User: The target is the tRNA (guanine-N(7)-)-methyltransferase from Alicyclobacillus, and the starting design is a 63-residue minibinder.

Target: MRIRRQYRLPLYQQRAGNYLWNSAESLLNDTDFWLPEKQVCMEVGCGRGAFLCQLASQFPDIHFLGVDIEPYLTAFTATRAREAGLKNIRTLSADISTLMEHLPRHRLTRIYLNFSDPWPHRRHEKRRLTHPRFIQLYERWLNKDGALEQKTDNGPFFAWSIQQFQKVGWSVCEIEHHVGENGLSTETCSYSGKYIQTDFEARFRQEGLTIHYLLAIPPKTL

Starting design: MLQDYLERGWTKDYLQWYLNKKLYEFEILEEDGEELDEEEREMKRRYEEMYKEMKEYFKKKEQ

Predicted starting complex, target first:
């Protein structure tokens, strides 16, 4: 289904200013975003930015990158962040499969996958964001202390994802098959997305569906 | 209707994800201060109906 508000894209691109990027090469020139002392976390499939903006608001000293293949969504997210005064967000319109060498090696602290497309047919398994072809990208980009977080409503996809991480030597931790709506104050991980609710997630919870969560750690980066 | 998706081999889990995603897209437009046009309201209504049909279909099948 195509985005029905496509004619508004130039308006959002203008309002987004330097928060929105259309190439990784240009984004790397944003030296303030990539300051060595700043942690950078990435959401793959940032949508309209509800998740990312919540994290950026709570953690102003951490930088957040939203990547989405749909240009309208990254422009909208960037506009949302800029108009909210969040200085620690950038968005990139890209297919992550094209980004291998275009994002810095071992630079990211967290990658978030929230409710990504499960793709129902076996012939489309390579499109799943937890397929090994994508895990190798995440492994290249995560630093030695980094991890990936996945949330999904789809149990079979979640189980399949665990197997894919394990096949390539990642450790899968904090496996939960029924994540609660509320996270109590916790000392375990301040910038975790586990209890940051997306708008999409709110809909699943209203329907009484359970949410699965995992933390995946690349090999040799404990 | 729902039967077309079932004949494509779509599972309950995928239909739940897909239909909730479609309905969420309309809700986001409304929350962004945008009014749905007539065609969009009709499409939203059709997805709402299909979601109700899906829940009834799988509820019967699970008995």
């Amino acid at each position: 289904m195509r985005i029905r508000r496509q004619y508004r894209l130039p308006l959002y691109q203008q309002r987004a200013g330097n928060y929105l990027w259309n190439s990784a090469e240009s984004l790397l020139n944003d030296t303030d975003f990539w300051l060595p002392e700043k942690q950078v976390c990435m959401e793959v499939g940032c949508g309209r930015g509800a998740f990312l903006c919540q994290l950026a608001s709570q953690f102003p000293d951490i930088h957040f990158l939203g990547v989405d293949i749909e240009p309208y969504l990254t422009a909208f997210t960037a506009t949302r962040a800029r108009e909210a005064g969040l200085k620690n967000i950038r968005t990139l319109s890209a297919d992550i499969s094209t980004l291998m060498e275009h994002l810095p090696r071992h630079r990211l602290t967290r990658i978030y996958l929230n409710f990504s497309d499960p793709w129902p047919h076996r012939r489309h398994e390579k499109r799943r964001l937890t397929h090994p072809r994508f895990i190798q990208l995440y492994e290249r980009w995560l630093n030695k202390d980094g991890a990936l977080e996945q949330k999904t409503d789809n149990g079979p996809f979640f189980a399949w994802s665990i197997q894919q991480f394990q096949k390539v030597g990642w450790s899968v931790c904090e496996i939960e098959h029924h994540v609660g709506e509320n996270g109590l104050s916790t000392e375990t991980c301040s910038y975790s997305g586990k209890y940051i609710q997306t708008d999409f997630e709110a809909r699943f919870r209203q329907e009484g569906l359970t949410i699965h969560y995992l933390l995946a750690i690349p090999p040799k980066t404990l | 209707m729902l039967q077309d998706y079932l004949e494509r081999g779509w599972t309950k889990d995928y239909l739940q994800w897909y239909l909730n995603k479609k309905l969420y897209e309309f809700e986001i437009l409304e929350e962004d201060g945008e009014e749905l046009d007539e065609e969009e309201r009709e499409m939203k209504r059709r997805y709402e109906e299909m979601y109700k049909e899906m829940k009834e279909y799988f509820k019967k099948k699970e008995q």

How does the design sit on the target?

Expert: Mainly along its second helix. Binder Trp17 hydrogen-bonds to the backbone of target Phe115 and lies against the loop that follows. Binder Lys21 and Tyr24 rest on target Phe200, while binder Asn20 and Glu27 engage target Arg203. Farther along, acidic binder residues pair with the target's Arg4, Arg5, Arg8 and Arg48. All structures and binding outcomes here are computed predictions, not measurements.

Each round is compared with the parent, the best design so far.

User: What does the swap Asp32→Asn do in the binder's second helix?

Expert: It ranks better and becomes the parent. Asp32 forms a salt bridge with target Arg48 and touches target Phe76; the similarly sized Asn keeps only the latter contact. A neutral amide may be easier to accommodate beside an aromatic ring, though contacts also shift farther up the helix.

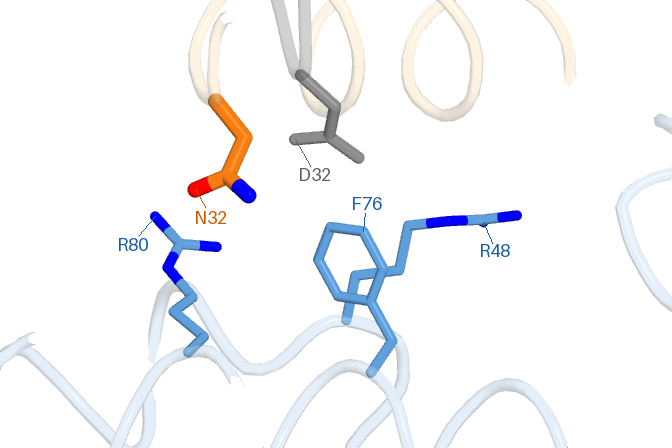
Asp32→Asn near target Arg48, Phe76 and Arg80, with the old side chain gray, the new one orange and target residues blue. The close-ups each come from a single predicted structure, whose polar contacts are dashed; the text follows the consensus of the predictions, so the two can differ.

User: What about Lys22→Arg and Glu25→Lys in that helix, with Glu35→Phe in the following loop?

Expert: The calculation strongly disfavors them, so the parent stays. In the parent, Lys22 hydrogen-bonds to the backbone of target Met1, Glu25 pairs with target Arg48, and Glu35 grazes target Arg5. The variant cannot be placed reliably. Lys25 might repel target Arg48, but that swap is not isolated.

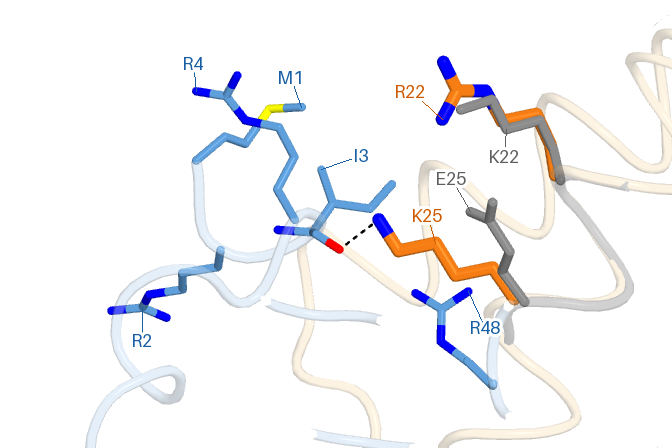
Glu25→Lys and Lys22→Arg, with target Met1 through Arg4 and Arg48.

User: And Tyr14→Trp, Glu31→Val and Met43→Val together?

Expert: This variant ranks far worse and is dropped. The parent's Tyr14 hydrogen-bonds to target Asp117 and lies against target Pro118 and Pro120. Its Glu31 sits near target Asp199, and its Met43, in the third helix, covers the target's N-terminus. A bulkier ring or the shorter Val43 could spoil the fit, but there is no trustworthy model of the new contacts.

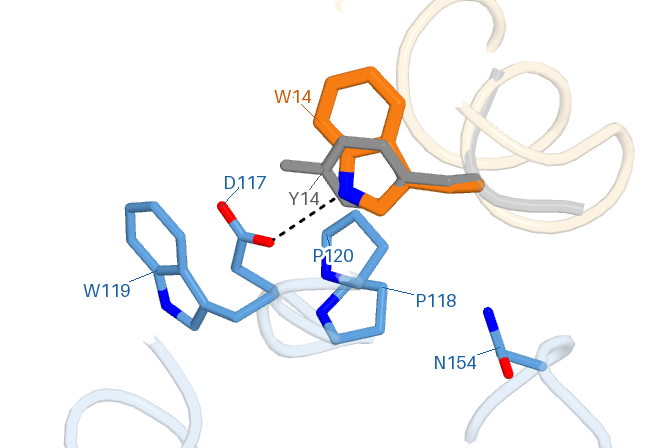
Tyr14→Trp beside target Asp117 through Pro120 and Asn154.

User: How does Glu31→Arg fare alone?

Expert: It is about level by the score and is not kept. Near the end of the second helix, Arg replaces a like-charge encounter with target Asp199 with a salt bridge. That looks helpful, so the contacts do not explain the flat result.

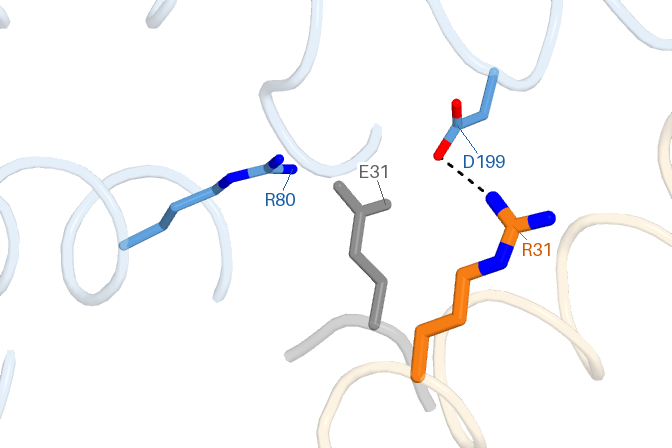
Glu31→Arg with target Arg80 and Asp199.

User: What happens with Tyr5→Leu and Arg8→His in the binder's first helix, plus Tyr24→Glu in its second?

Expert: The design is far less likely to bind, by the model, and the parent stands. Before the swaps, binder Tyr5 brushes target Met1, the backbone of binder Arg8 hydrogen-bonds to target His121, and Tyr24 lies on target Asp199 and Phe200. Afterward, no dependable placement emerges. Trading a ring for a negative charge beside Asp199 is one plausible cause.

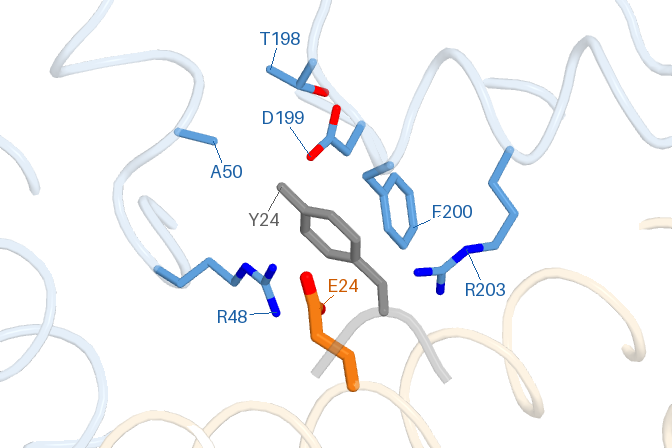
Tyr24→Glu among target Arg48, Asp199, Phe200 and Arg203.

User: And Asp13→Val, early in the second helix?

Expert: It is inferior by the score and is discarded. Asp13 skims target Asp153, Asn154 and Pro156, whereas Val settles against Asn154. Contacts elsewhere disappear, including binder Glu25's salt bridge to target Arg48. Valine branches close to the backbone, which may suit this helix poorly.

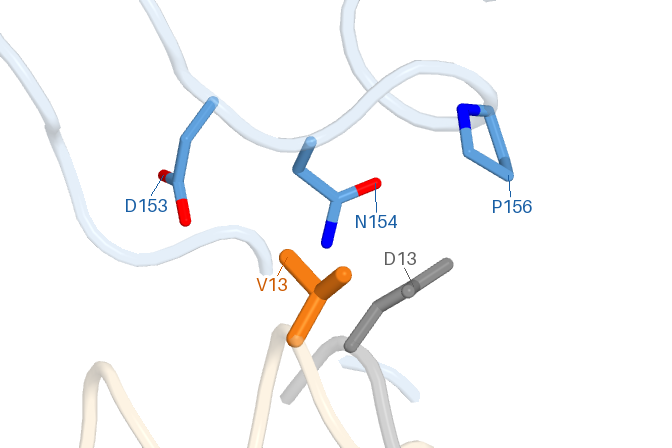
Asp13→Val next to target Asp153, Asn154 and Pro156.

User: What does Phe26→Tyr do, midway along that helix?

Expert: The ranking hardly moves, and the parent stays. Either ring rests on target Ile3, so the added hydroxyl seems to offer little.

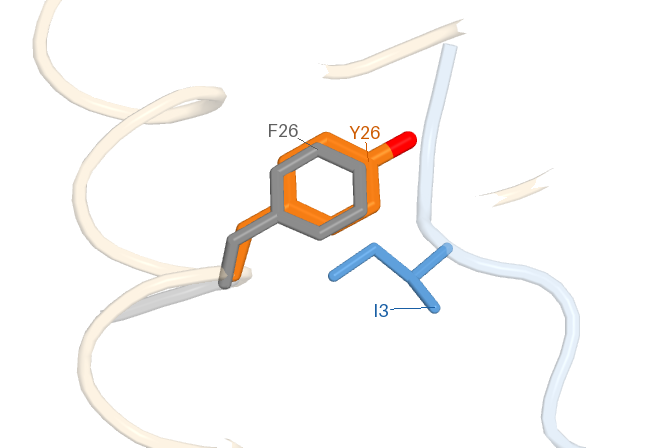
Phe26→Tyr beside target Ile3.

User: And Leu23→Ile, a turn earlier?

Expert: The calculation has no real preference, so Leu remains. Both isomers lean on target Arg203, whose side chain has a hydrocarbon stretch that can apparently accept either shape.

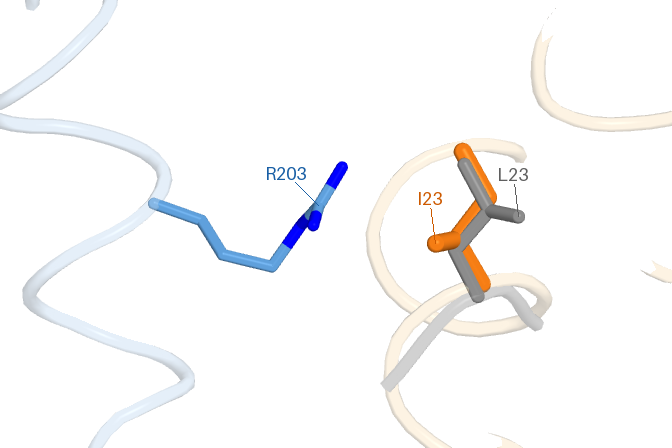
Leu23→Ile beside target Arg203.

User: What about a round combining Tyr24→Phe, Phe26→Tyr and Ile28→Ala?

Expert: The modelled interface improves, and all three swaps enter the parent. Phe24 keeps the contacts with target Asp199 and Phe200 without a hydroxyl, and Tyr26 stays on target Ile3. The smaller Ala28 still meets target Arg48 but no longer reaches target Arg80. Since Tyr26 alone makes little difference, trimming position 24 or 28 may let the helix seat better, though their effects cannot be separated.

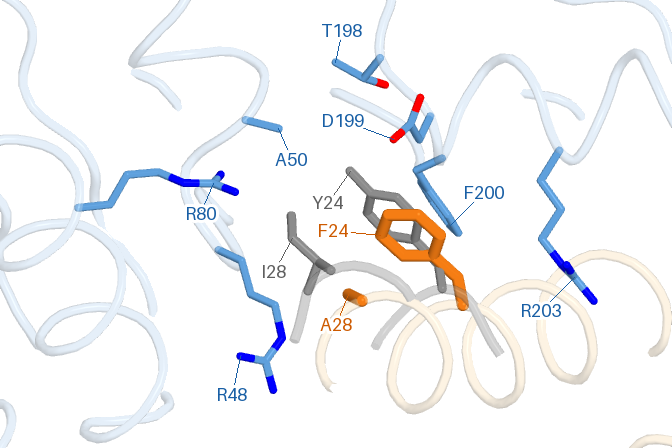
Tyr24→Phe and Ile28→Ala among target Arg48, Arg80, Asp199 and Phe200.

User: How about Asp13→Tyr and Leu23→Ile, with Glu48→Arg in the binder's third helix?

Expert: The combination is superior by the score and becomes the parent. Tyr13, like the Asp it replaces, touches target Pro156, and Ile23 sits more fully on target Arg203 than this round's starting Leu. Binder position 48, previously without a lasting contact, now brings a positive charge near target Arg203, which looks unhelpful. Aromatic rings often stack well on proline, so Tyr13 may contribute, but this round cannot single it out.

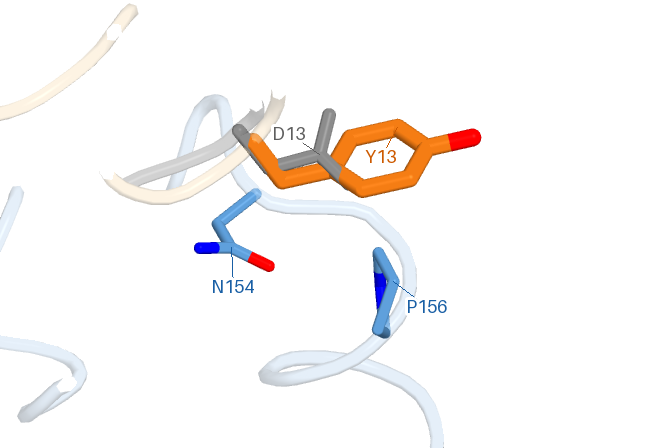
Asp13→Tyr with target Asn154 and Pro156.

User: What does Gln16→Ile do in the second helix?

Expert: It ranks worse, so Gln stays. Gln16 lies against target Leu209, and Ile reaches target Phe204 as well. That extra hydrophobic contact does not explain the decline; perhaps the site prefers a flexible, polar side chain.

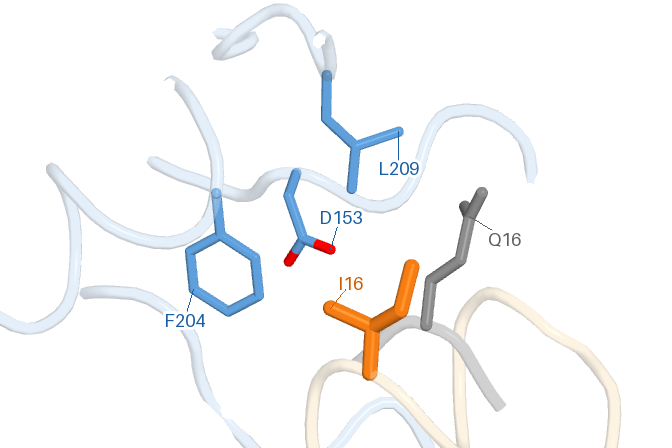
Gln16→Ile near target Asp153, Phe204 and Leu209.

User: And Tyr13→Leu?

Expert: The modelled interface deteriorates sharply, and Tyr is retained. Leu keeps target Pro156 and adds target Asn154 and Leu209, but binder Tyr14 loses target Trp119 and binder Ile23 loses target Arg203. This lone swap suggests that tyrosine's flat ring or hydroxyl matters more than touching additional neighbors.

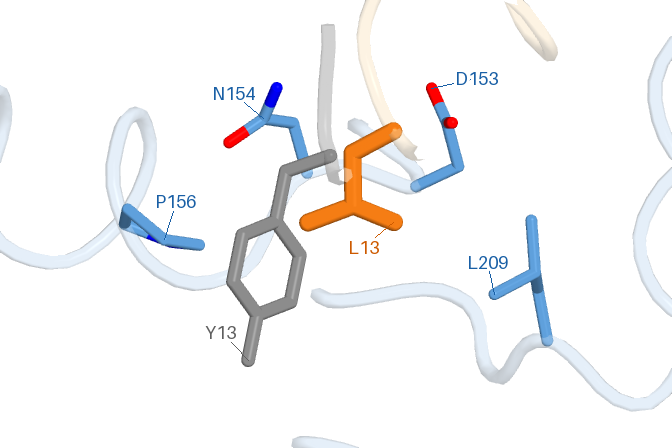
Tyr13→Leu among target Asp153, Asn154, Pro156 and Leu209.

User: What comes of Ile23→Met, Tyr26→Phe and Glu27→Leu?

Expert: They are heavily disfavored by the calculation and are not carried forward. In the parent, Ile23 rests on target Arg203, Glu27 forms a salt bridge with it, and Tyr26 has no persistent target contact. The variant's position is too uncertain to read. Removing the arginine's acidic partner is a reasonable suspect, though untested alone.

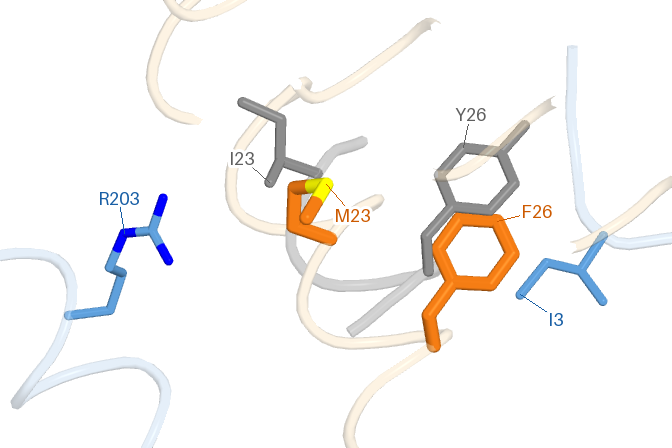
Tyr26→Phe and Ile23→Met with target Ile3 and Arg203.

User: What does Glu31→Arg do on the current parent?

Expert: Here it makes the design more likely to bind, by the model, and it is kept. Again a salt bridge replaces the like-charge pairing with target Asp199. Binder Glu25 also regains its bridge to target Arg48, and binder Lys22 meets target Met1. The same swap is neutral on the earlier parent, so its value seems to depend on the intervening changes.

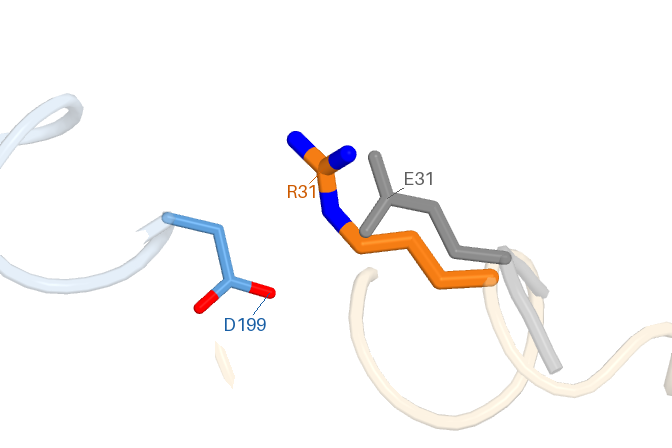
Glu31→Arg beside target Asp199.

User: And Asp4→Lys in the binder's first helix?

Expert: It ranks about the same, leaving the parent unchanged. Neither side chain holds a contact with the target, which probably explains why reversing the charge matters so little.

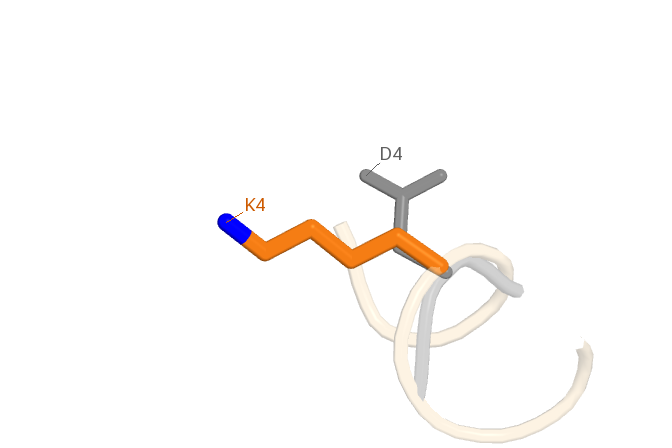
Asp4→Lys, with no target residue close enough to be drawn.

User: What about Gly9→His in the first loop, with Tyr13→Phe and Asn32→Val?

Expert: That design is far inferior by the score and is set aside. Position 9 only grazes target His121 either way, and Phe13 stays on target Pro156. The parent's Asn32 now hydrogen-bonds to target Tyr12 and rests on target Phe76; Val loses the bond and scarcely reaches the Phe. That loss may matter, as may losing glycine's flexibility or the Tyr13 hydroxyl.

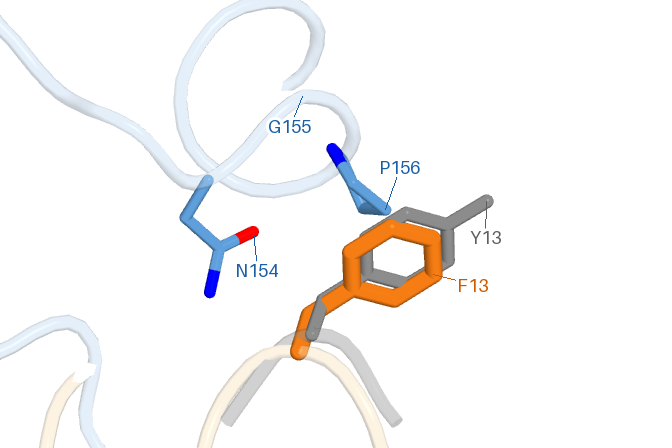
Tyr13→Phe with target Asn154, Gly155 and Pro156.

User: And Trp10→Ser in that loop, with Lys21→Ile and Phe24→Tyr?

Expert: The variant ranks much worse, so the parent holds. Ser10 still touches target Pro120, Ile21 still touches target Phe200, and Tyr24 keeps its packing while adding a hydrogen bond to target Asp199. However, binder Arg8, Tyr14 and Trp17 lose contacts with target His121, Trp119 and Asp153, respectively. Removing the large Trp10 ring may loosen that end of the interface, but no swap can be blamed alone.

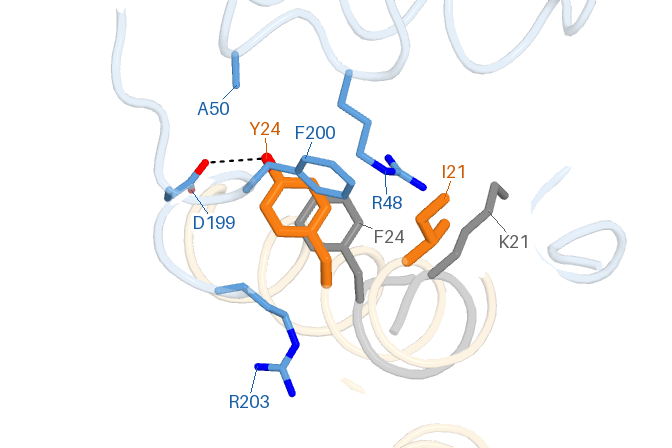
Phe24→Tyr and Lys21→Ile among target Arg48, Asp199, Phe200 and Arg203.

User: Which design is best overall?

Expert: The parent formed when Glu31→Arg is kept. It also carries Asp13→Tyr, Leu23→Ile, Tyr24→Phe, Phe26→Tyr, Ile28→Ala, Asp32→Asn and Glu48→Arg. It ranks far better than the start, and its interface is predicted with confidence.

Final design: MLQDYLERGWTKYYLQWYLNKKIFEYEALERNGEELDEEEREMKRRYREMYKEMKEYFKKKEQ

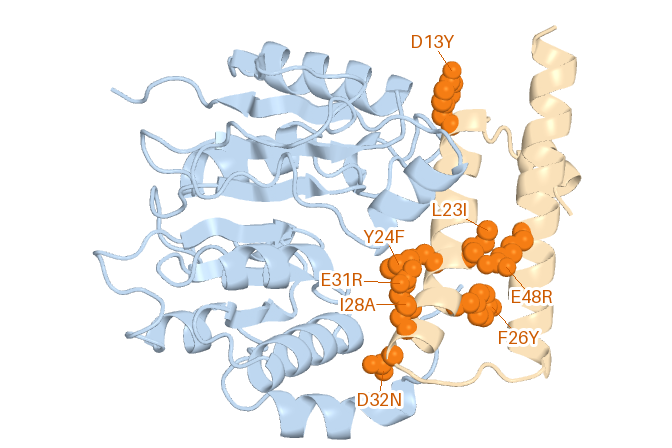
The whole final complex, with the target pale blue, the binder pale orange and side chains that differ from the start as orange spheres.

User: What does this target want from a binder?

Expert: The predictions favor a long helix with aromatic side chains toward one end: binder Tyr13 on target Pro156, and binder Tyr14 and Trp17, joined by the loop's Trp10, along the target's Phe115 to Pro120 stretch. Of these, only Tyr13 is supported by a single swap.

In the middle, the favored design puts binder Lys21 and Phe24 on target Phe200, and surrounds target Arg203 with a polar Asn20, an aliphatic residue at 23 and an acidic Glu27. Farther along, it has a small Ala28, a positive Arg31 facing target Asp199, and a neutral Asn32 by target Tyr12 and Phe76. Binder Glu25, Glu34 and Glu40 supply acidic partners for the target's arginines.

The predictions disfavor Val or Leu at binder position 13 and Ile at 16. Combinations that put a positive charge at 25, an acid at 24, or a hydrophobic residue at 27 or 32 also fare poorly, though individual blame is uncertain. An added contact alone is no assurance of better predicted binding.